# Side-chain requirements of a nanobody interface with a DUF4326 domain

The target is a DUF4326 domain-containing protein from Actinomycetes, possibly a single domain of it: MATPRRVRLRRTKGWRKPDDAIVVTRPGPWGNSFDVRELGREPAIEAHRRWLLEERPDLVERARTELAGRDLCCWCPEDVPCHADTLLALANP

The starting binder is a nanobody of 116 residues: EVQLQASGGGLVQAGGSLRLSCAASRSISSFVMLGWYRQAPGKQRELVASIVSSGTLFYPDSVKGRFAISRDNAENTVYLQMNSLKPEDTAVYYCNTMKGPDLSFWGQGTQVTVSS

Predicted structure:
């Protein structure tokens, strides 16, 4: 069975989101609302992780039912950290 | 509601040091992120230090290596150690605590003035 991974969203003609992948950008429950431009990329990702664990255990449980086994789509380049990495880890313990 | 009281500002010569304190009215361990911001006249408020509840630290390049944020959970206090101060560090400094991306609390500011 393939390990779920990040999929980068593209705006190029002909690109389509895989049918079984979930978009985890804002707006929506899976976006990271900690502002990367204000806080820095790593602190914003870490703050989002801590917030999920400490303040939003309901979203952690939802991630385990809704995101488990699914590829997650975000805008971030493949070579940088992203909140989607957090969601993959929480959904697929 | 959280009350935050910042103190420790003052006048210091360039190259000098100051330590700011921010006392919170309730446990700081309950916040996802703690931070210090500053605002100089005519400028936008900017982050100068933060600590995530996990212990991860962040500093913008303008203060990295000179400023250090720390916390004392037992005393519900956040600190900012400022070393090698420059005239451009002159600003009102504010502490901030975040419980979520849309839920944060601000202290009253403390003036830091660095003379050349």
């Amino acid at each position: 069975m393939a390990t779920p991974r990040r999929v980068r969203l593209r705006r190029t003609k002909g690109w389509r989101k895989p049918d079984d992948a979930i978009v985890v950008t804002r707006p929506g429950p899976w976006g990271n609302s900690f502002d990367v431009r204000e806080l820095g990329r790593e602190p914003a990702i870490e703050a989002h992780r801590r917030w999920l664990l400490e303040e939003r255990p309901d979203l952690v449980e939802r991630a385990r039912t809704e995101l488990a086994g699914r590829d997650l789509c975000c805008w971030c380049p493949e070579d940088v950290p992203c909140h989607a990495d957090t969601l993959l880890a929480l959904a697929n313990p | 509601e959280v009350q935050l009281q910042a103190s420790g500002g003052g006048l210091v010569q360039a190259g000098g040091s100051l330590r700011l304190s921010c006392a919170a009215s309730r446990s700081i361990s309950s916040f996802v992120m703690l931070g210090w911001y500053r605002q100089a006249p005519g400028k936008q408020r900017e982050l100068v230090a933060s600590i995530v509840s996990s212990g991860t630290l962040f500093y913008p390049d303008s203060v990295k290596g000179r400023f250090a944020i720390s916390r004392d959970n037992a005393e519900n206090t956040v600190y900012l150690q400022m070393n090698s101060l420059k005239p451009e560090d002159t600003a009102v400094y504010y502490c901030n605590t975040m419980k979520g991306p849309d839920l944060s609390f601000w202290g009253q500011g403390t003036q830091v003035t660095v003379s050349s």

The site is mostly helical, running from target Glu38 to Glu55, with Ser33 and Phe34 on an adjoining loop. It mixes nonpolar groups (Phe34, Leu39, Pro43, Ala47, Trp51) with Arg50 and several glutamates. All three of the nanobody's complementarity-determining regions (CDRs) reach it, as do framework residues Tyr37 and Leu47. Numbering is sequential along each chain, without an antibody scheme.

All structures and binding outcomes here are computed, with no affinity measurements behind them. Each candidate edits the reference, the best binder so far, and is compared with it.

## CDR1, CDR2 and the helical face

Ser53→Ile + Gly100→Met greatly reduces predicted binding. Binder Ser53 hydrogen-bonds to target Glu54, which an isoleucine side chain cannot do, while Gly100 in CDR3 grazes target Phe34 and Trp51. Neither replacement finds a stable partner, and binder Val32 loses target Arg50 and Trp51. Either edit could be responsible.

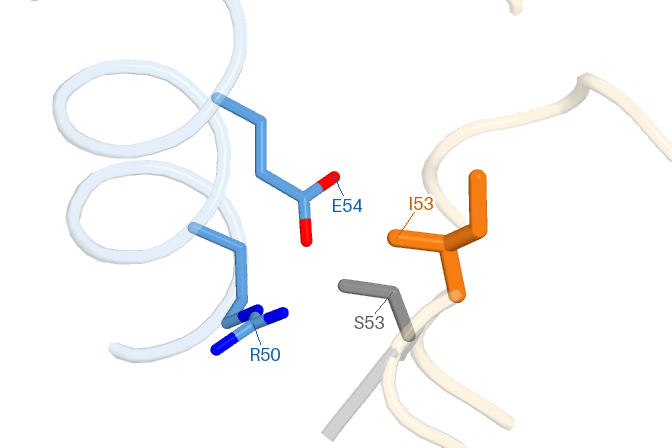
Ser53→Ile near target Arg50 and Glu54, with the old side chain gray, the new one orange and target residues blue. The close-ups each come from a single predicted structure, whose polar contacts are dashed; the discussion ignores those that don't recur across predictions.

Met33→Val improves predicted binding, and the candidate becomes the reference. In CDR1, methionine lies against target Leu39 and Pro43, whereas the shorter valine only brushes target Phe34 and Ala47. Binder Val32 also loses target Phe34, so the contacts do not explain the gain.

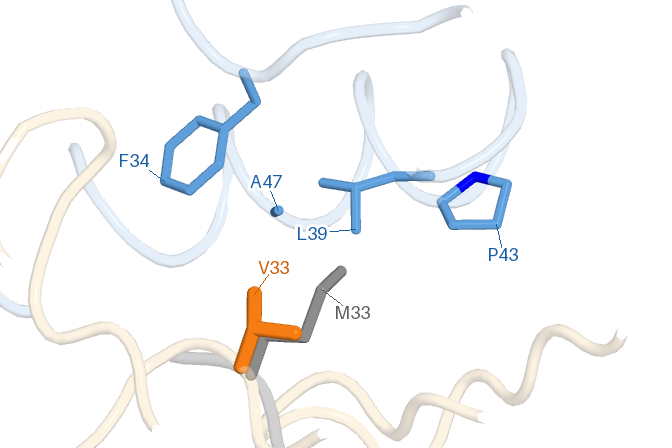
Met33→Val with target Phe34, Leu39, Pro43 and Ala47.

Val52→Phe is predicted to be damaging. The CDR2 ring keeps valine's contacts with target Glu46, Ala47 and Arg50 and adds Pro43. However, binder Tyr37 loses its hydrogen bond to target Glu38, binder Ser54 stops packing against target Glu46, and binder Phe58 leaves target Leu39. The added bulk may displace its neighbors.

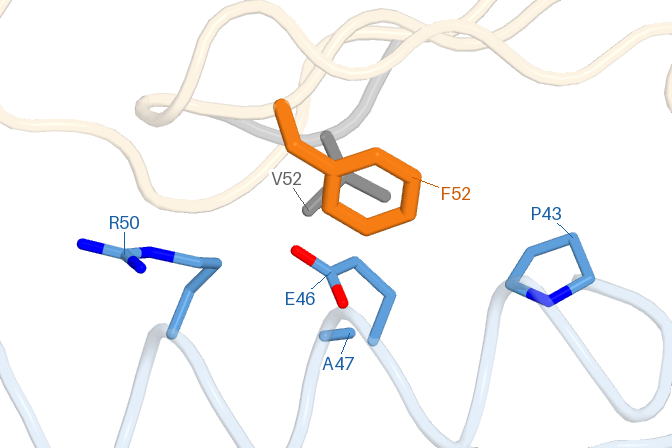
Val52→Phe with target Pro43, Glu46, Ala47 and Arg50.

With Val33→Thr + Phe58→Leu, predicted binding is sharply reduced. No reliable complex emerges, so the new contacts are unknown. Threonine makes a lightly engaged position polar, and leucine replaces the ring that covers target Leu39, Gly40 and Pro43. Their effects cannot be separated.

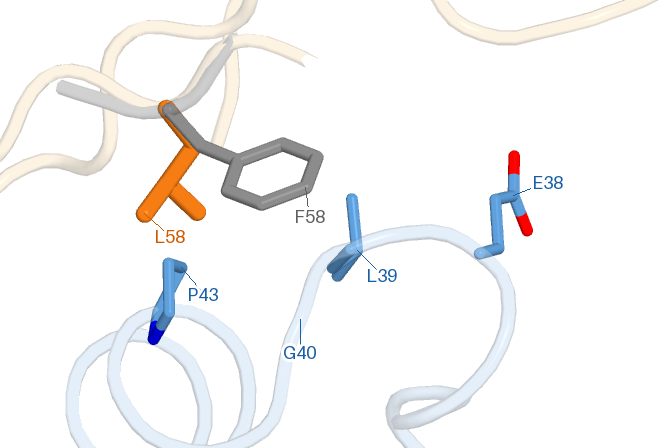
Phe58→Leu, laid onto the reference pose, with target Glu38, Leu39, Gly40 and Pro43.

Ser54→Val + Lys99→Trp is predicted to be severely damaging. Binder Ser54 hydrogen-bonds to target Glu46, and Lys99 in CDR3 forms a salt bridge with target Glu55. Valine barely reaches target Arg50, tryptophan has no lasting contact, and the pose shifts. Removing two polar partners of glutamates plausibly accounts for the loss.

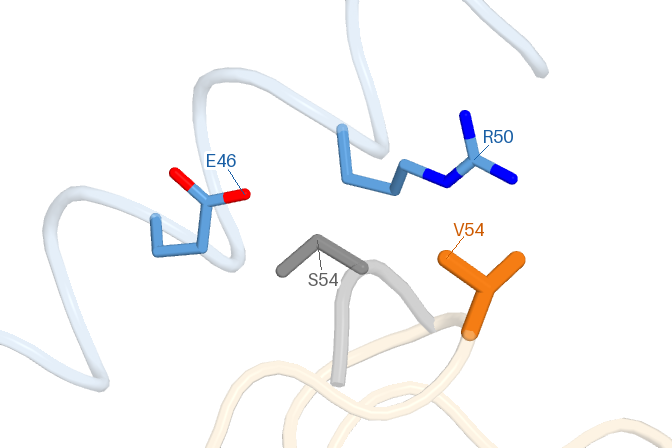
Ser54→Val with target Glu46 and Arg50.

For Ser30→Arg + Val52→Phe, predicted binding is reduced. Binder Ser30 just touches target Glu55, and arginine, despite its complementary charge, forms no stable contact. Phe52 brings the same gain and losses as it does alone, suggesting that the arginine offers no rescue.

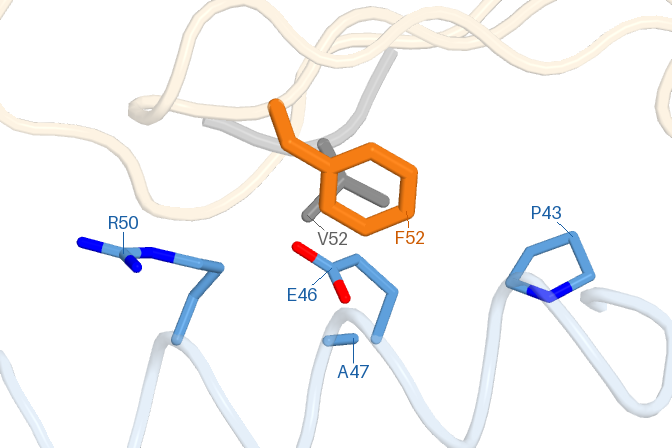
Val52→Phe in the Arg30 candidate, with target Pro43, Glu46, Ala47 and Arg50.

Val52→Phe + Phe58→Met is predicted to be advantageous, and both edits enter the reference. Phe52 again adds target Pro43, while Met58 trades target Leu39 and Gly40 for Glu42 and Glu46, keeping Pro43. Binder Arg45 gains a salt bridge to target Glu38 and binder Leu47 reaches target Pro43, although the Tyr37 hydrogen bond is lost. Since Phe52 is unfavorable beside Phe58, a flexible methionine may accommodate it better than a second ring does. Met58 is not tested alone.

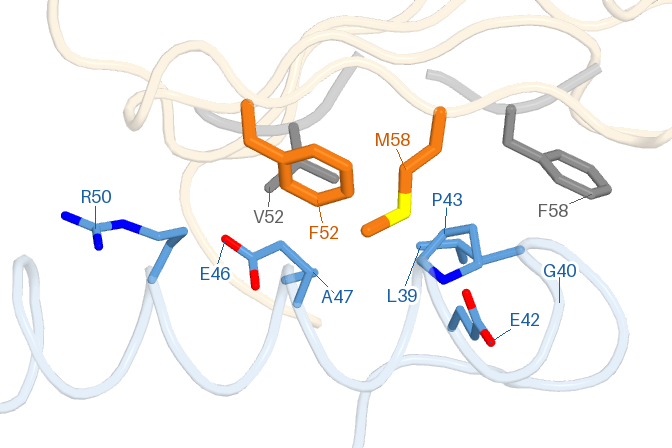
Val52→Phe + Phe58→Met with target Leu39, Gly40, Glu42, Pro43, Glu46, Ala47 and Arg50.

## CDR3 and the surface around target Phe34 and Trp51

After Val32→Leu + Lys99→Ser, predicted binding is much reduced. Leu32 keeps target Arg50 and Trp51 and exchanges Ala47 for Phe34 and Glu54, but Ser99 cannot replace lysine's salt bridge to target Glu55. At target Glu38, a hydrogen bond from binder Trp106 replaces the Arg45 salt bridge. The missing lysine is a plausible cause, though leucine may contribute.

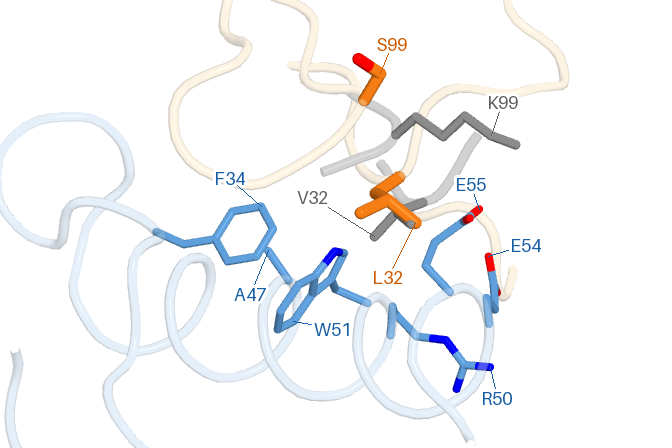
Val32→Leu + Lys99→Ser with target Phe34, Ala47, Arg50, Trp51, Glu54 and Glu55.

Val33→Met + Met98→Lys improves predicted binding and gives a new reference. Binder Val33 has no steady contact by this stage, and the restored methionine reaches target Leu39. Lys98 keeps methionine's packing against target Phe34 and adds a salt bridge to target Glu38, which loses binder Arg45 but regains the Tyr37 hydrogen bond. Lysine seems suited here because it offers both a hydrocarbon stem and a charged tip, but the credit belongs to the pair of edits.

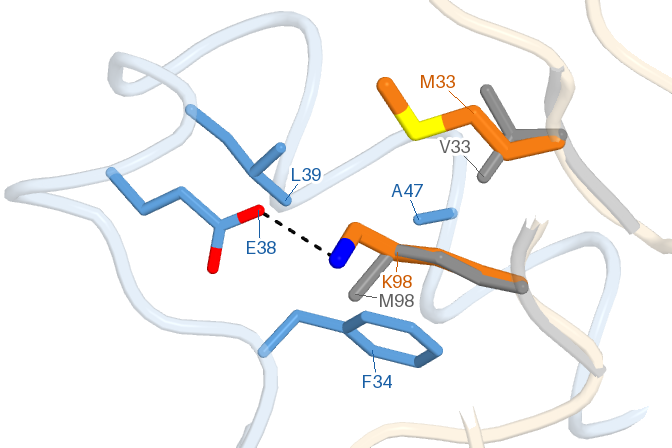
Met98→Lys + Val33→Met with target Phe34, Glu38, Leu39 and Ala47.

Lys98→Ile + Gly100→Asp is predicted to be damaging. Ile98 packs against target Phe34 and Leu39, and Asp100 against target Trp51, but target Glu38 loses both its salt bridge and its hydrogen bond to binder Tyr37. The added packing apparently cannot compensate, and aspartate also brings negative charge to an acidic site.

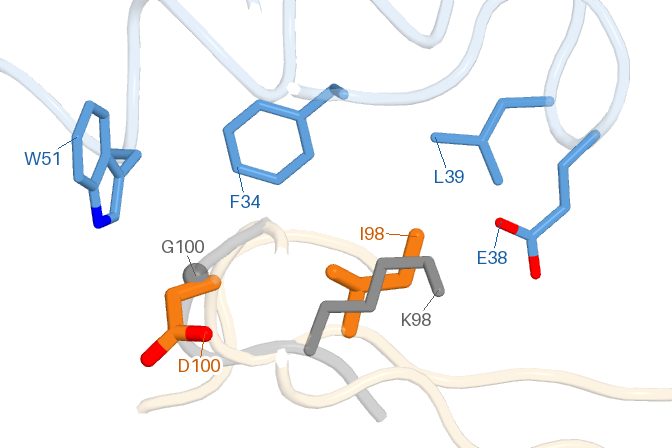
Lys98→Ile + Gly100→Asp with target Phe34, Glu38, Leu39 and Trp51.

Gly100→Tyr strongly reduces predicted binding. Where glycine sits lightly by target Phe34 and Trp51, tyrosine rests on target Glu55, and binder Lys99 loses its packing there. The loop may need glycine's small size or its backbone freedom.

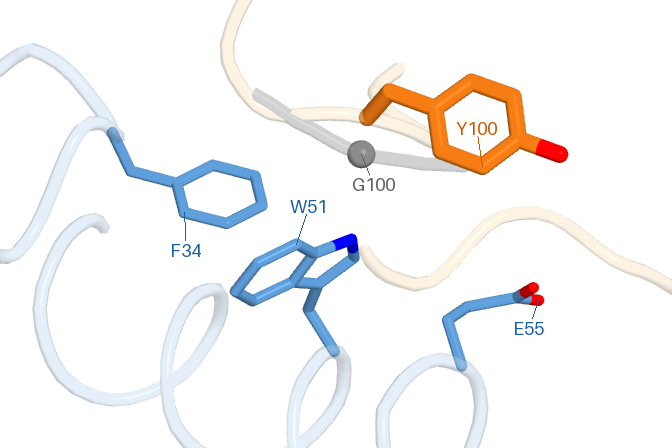
Gly100→Tyr with target Phe34, Trp51 and Glu55.

The pair Phe52→His + Gly100→Ala is predicted to be highly damaging and yields no trustworthy pose. Histidine puts a more polar ring at the position covering target Pro43, Glu46 and Ala47, while alanine restricts the CDR3 backbone. Either change might destabilize the complex.

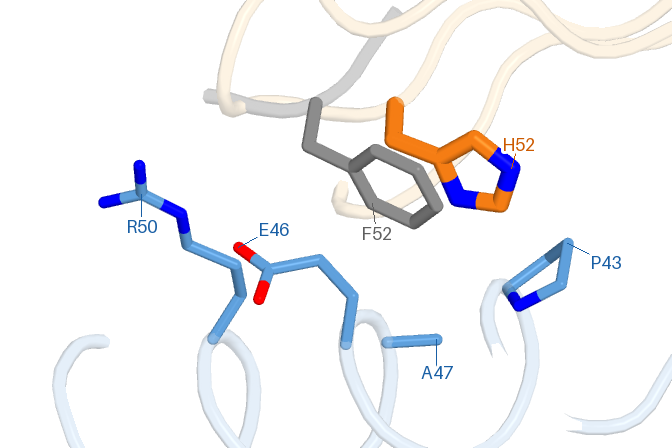
Phe52→His with target Pro43, Glu46, Ala47 and Arg50.

## The CDR2 serines and the CDR3 loop

Ser53→Asp is predicted to be tolerated, with essentially no change, so the reference keeps serine. Here serine hydrogen-bonds to both target Arg50 and Glu54. Aspartate forms a salt bridge with the arginine but lies close to the like-charged glutamate, and binder Ser54 loses its hydrogen bond to target Glu46. These gains and losses appear to cancel.

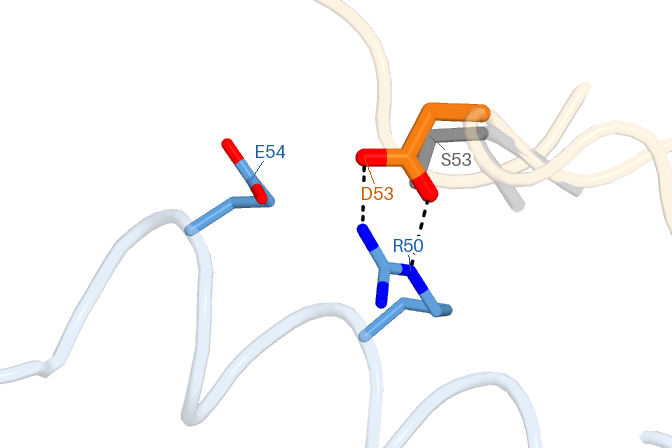
Ser53→Asp with target Arg50 and Glu54.

Under Ser53→Trp + Lys99→Phe, predicted binding is greatly reduced, and the complex cannot be modelled with confidence. Bulky aromatics replace both the hydroxyl that links target Arg50 and Glu54 and the charge that pairs with target Glu55. Lost polar bonds and crowding are both possible causes.

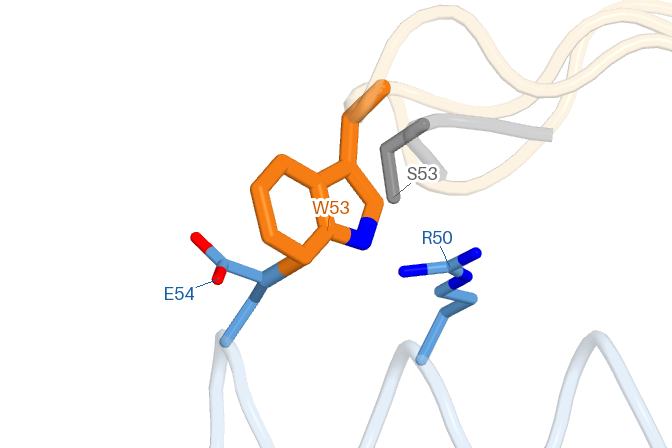
Ser53→Trp with target Arg50 and Glu54.

Ser54→Arg is predicted to be very damaging. Arginine gains a salt bridge to target Glu54, but gives up serine's hydrogen bond to target Glu46 and places its positive charge beside target Arg50. A small neutral hydroxyl probably suits this patch of mixed charge better than a long cation does.

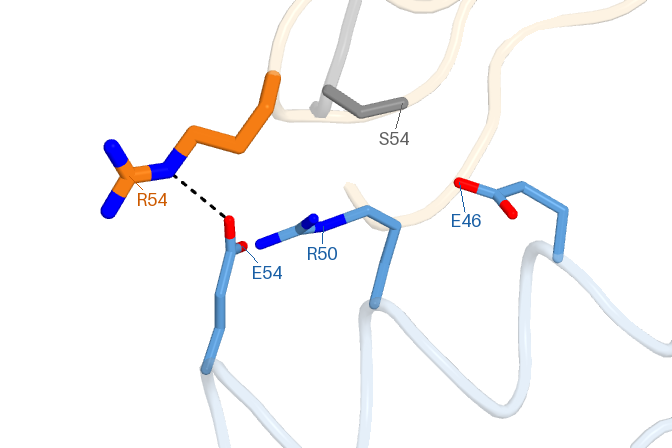
Ser54→Arg with target Glu46, Arg50 and Glu54.

Gly100→Glu + Pro101→Val reduces predicted binding steeply, leaving no dependable pose. In the reference, binder Pro101 nestles against target Ser33, Phe34 and Trp51. Replacing glycine and proline together probably reshapes the loop, so proline's own contribution remains unresolved.

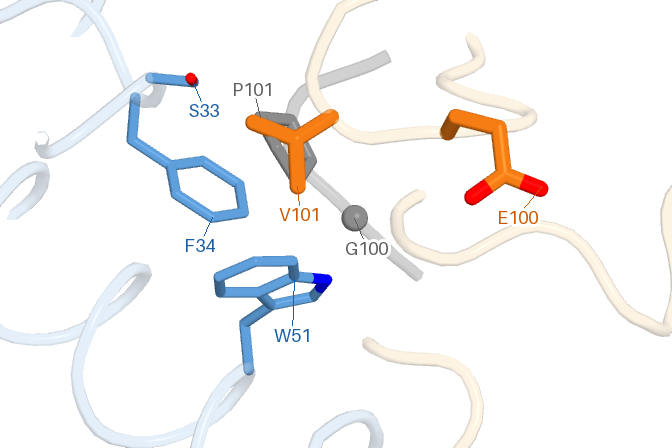
Pro101→Val + Gly100→Glu with target Ser33, Phe34 and Trp51.

For Phe52→Leu + Ser53→Arg, predicted binding is heavily reduced, again without a credible pose. Leucine removes the ring over target Pro43 and Ala47, and arginine could crowd or repel target Arg50, although neither explanation is tested separately.

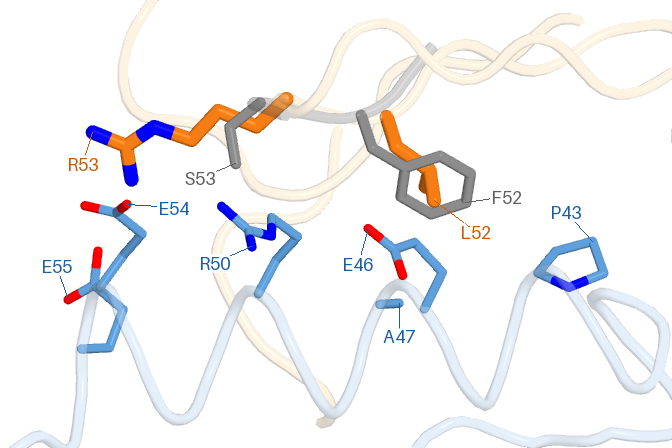
Phe52→Leu + Ser53→Arg with target Pro43, Glu46, Ala47, Arg50, Glu54 and Glu55.

Gly100→Glu alone is predicted to be severely damaging. Glycine's light contact with target Phe34 and Trp51 gives way to a side chain with no stable partner. The pose shifts, and binder Leu47 and Phe52 both lose target Pro43. Because neutral tyrosine is also damaging here, size or loop geometry is a likelier common cause than charge.

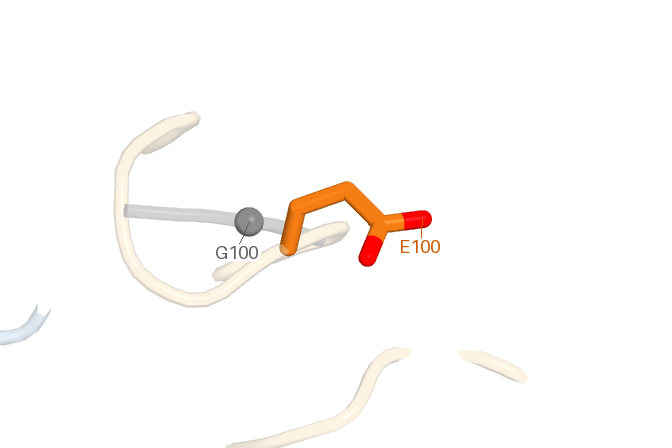
Gly100→Glu, with the reference binder laid onto the new pose and no target residue close enough to draw.

## The complete interface

The best design is the reference produced by Val33→Met + Met98→Lys: EVQLQASGGGLVQAGGSLRLSCAASRSISSFVMLGWYRQAPGKQRELVASIFSSGTLMYPDSVKGRFAISRDNAENTVYLQMNSLKPEDTAVYYCNTKKGPDLSFWGQGTQVTVSS

With Met33 restored, it differs from the start by Val52→Phe + Phe58→Met + Met98→Lys. Its predicted binding is greatly improved over the starting nanobody, and its interface is modelled with confidence.

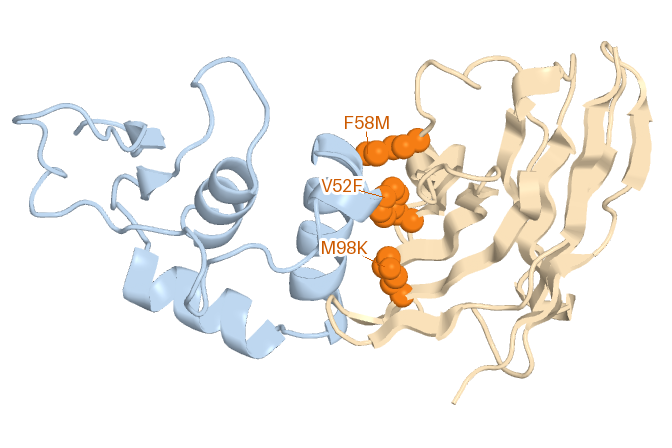
The whole final complex, with the target pale blue, the binder pale orange and side chains that differ from the start as orange spheres.

The predictions favor nonpolar packing bordered by well-placed polar groups. Binder Phe52 covers target Pro43 and Ala47 and is favored with flexible Met58 beside it. Binder Met33 and Leu47 cover target Leu39, although valine is preferred at position 33 in the starting background. Binder Val32 meets target Arg50 and Trp51, and Pro101 fits against target Ser33, Phe34 and Trp51.

At the acidic edges, the predictions favor lysines at binder positions 98 and 99, paired with target Glu38 and Glu55, with binder Tyr37 also bonding to the former. Small polar side chains suit positions 53 and 54, facing target Glu46, Arg50 and Glu54: serine at both, with aspartate tolerated at 53.

The predictions argue against phenylalanine at both 52 and 58, bulky or positive residues at 53 and 54, and replacing Gly100. Removing either lysine also looks unfavorable, though that evidence comes only from paired edits. A new contact appears to help only when the surrounding packing and charges can accommodate it.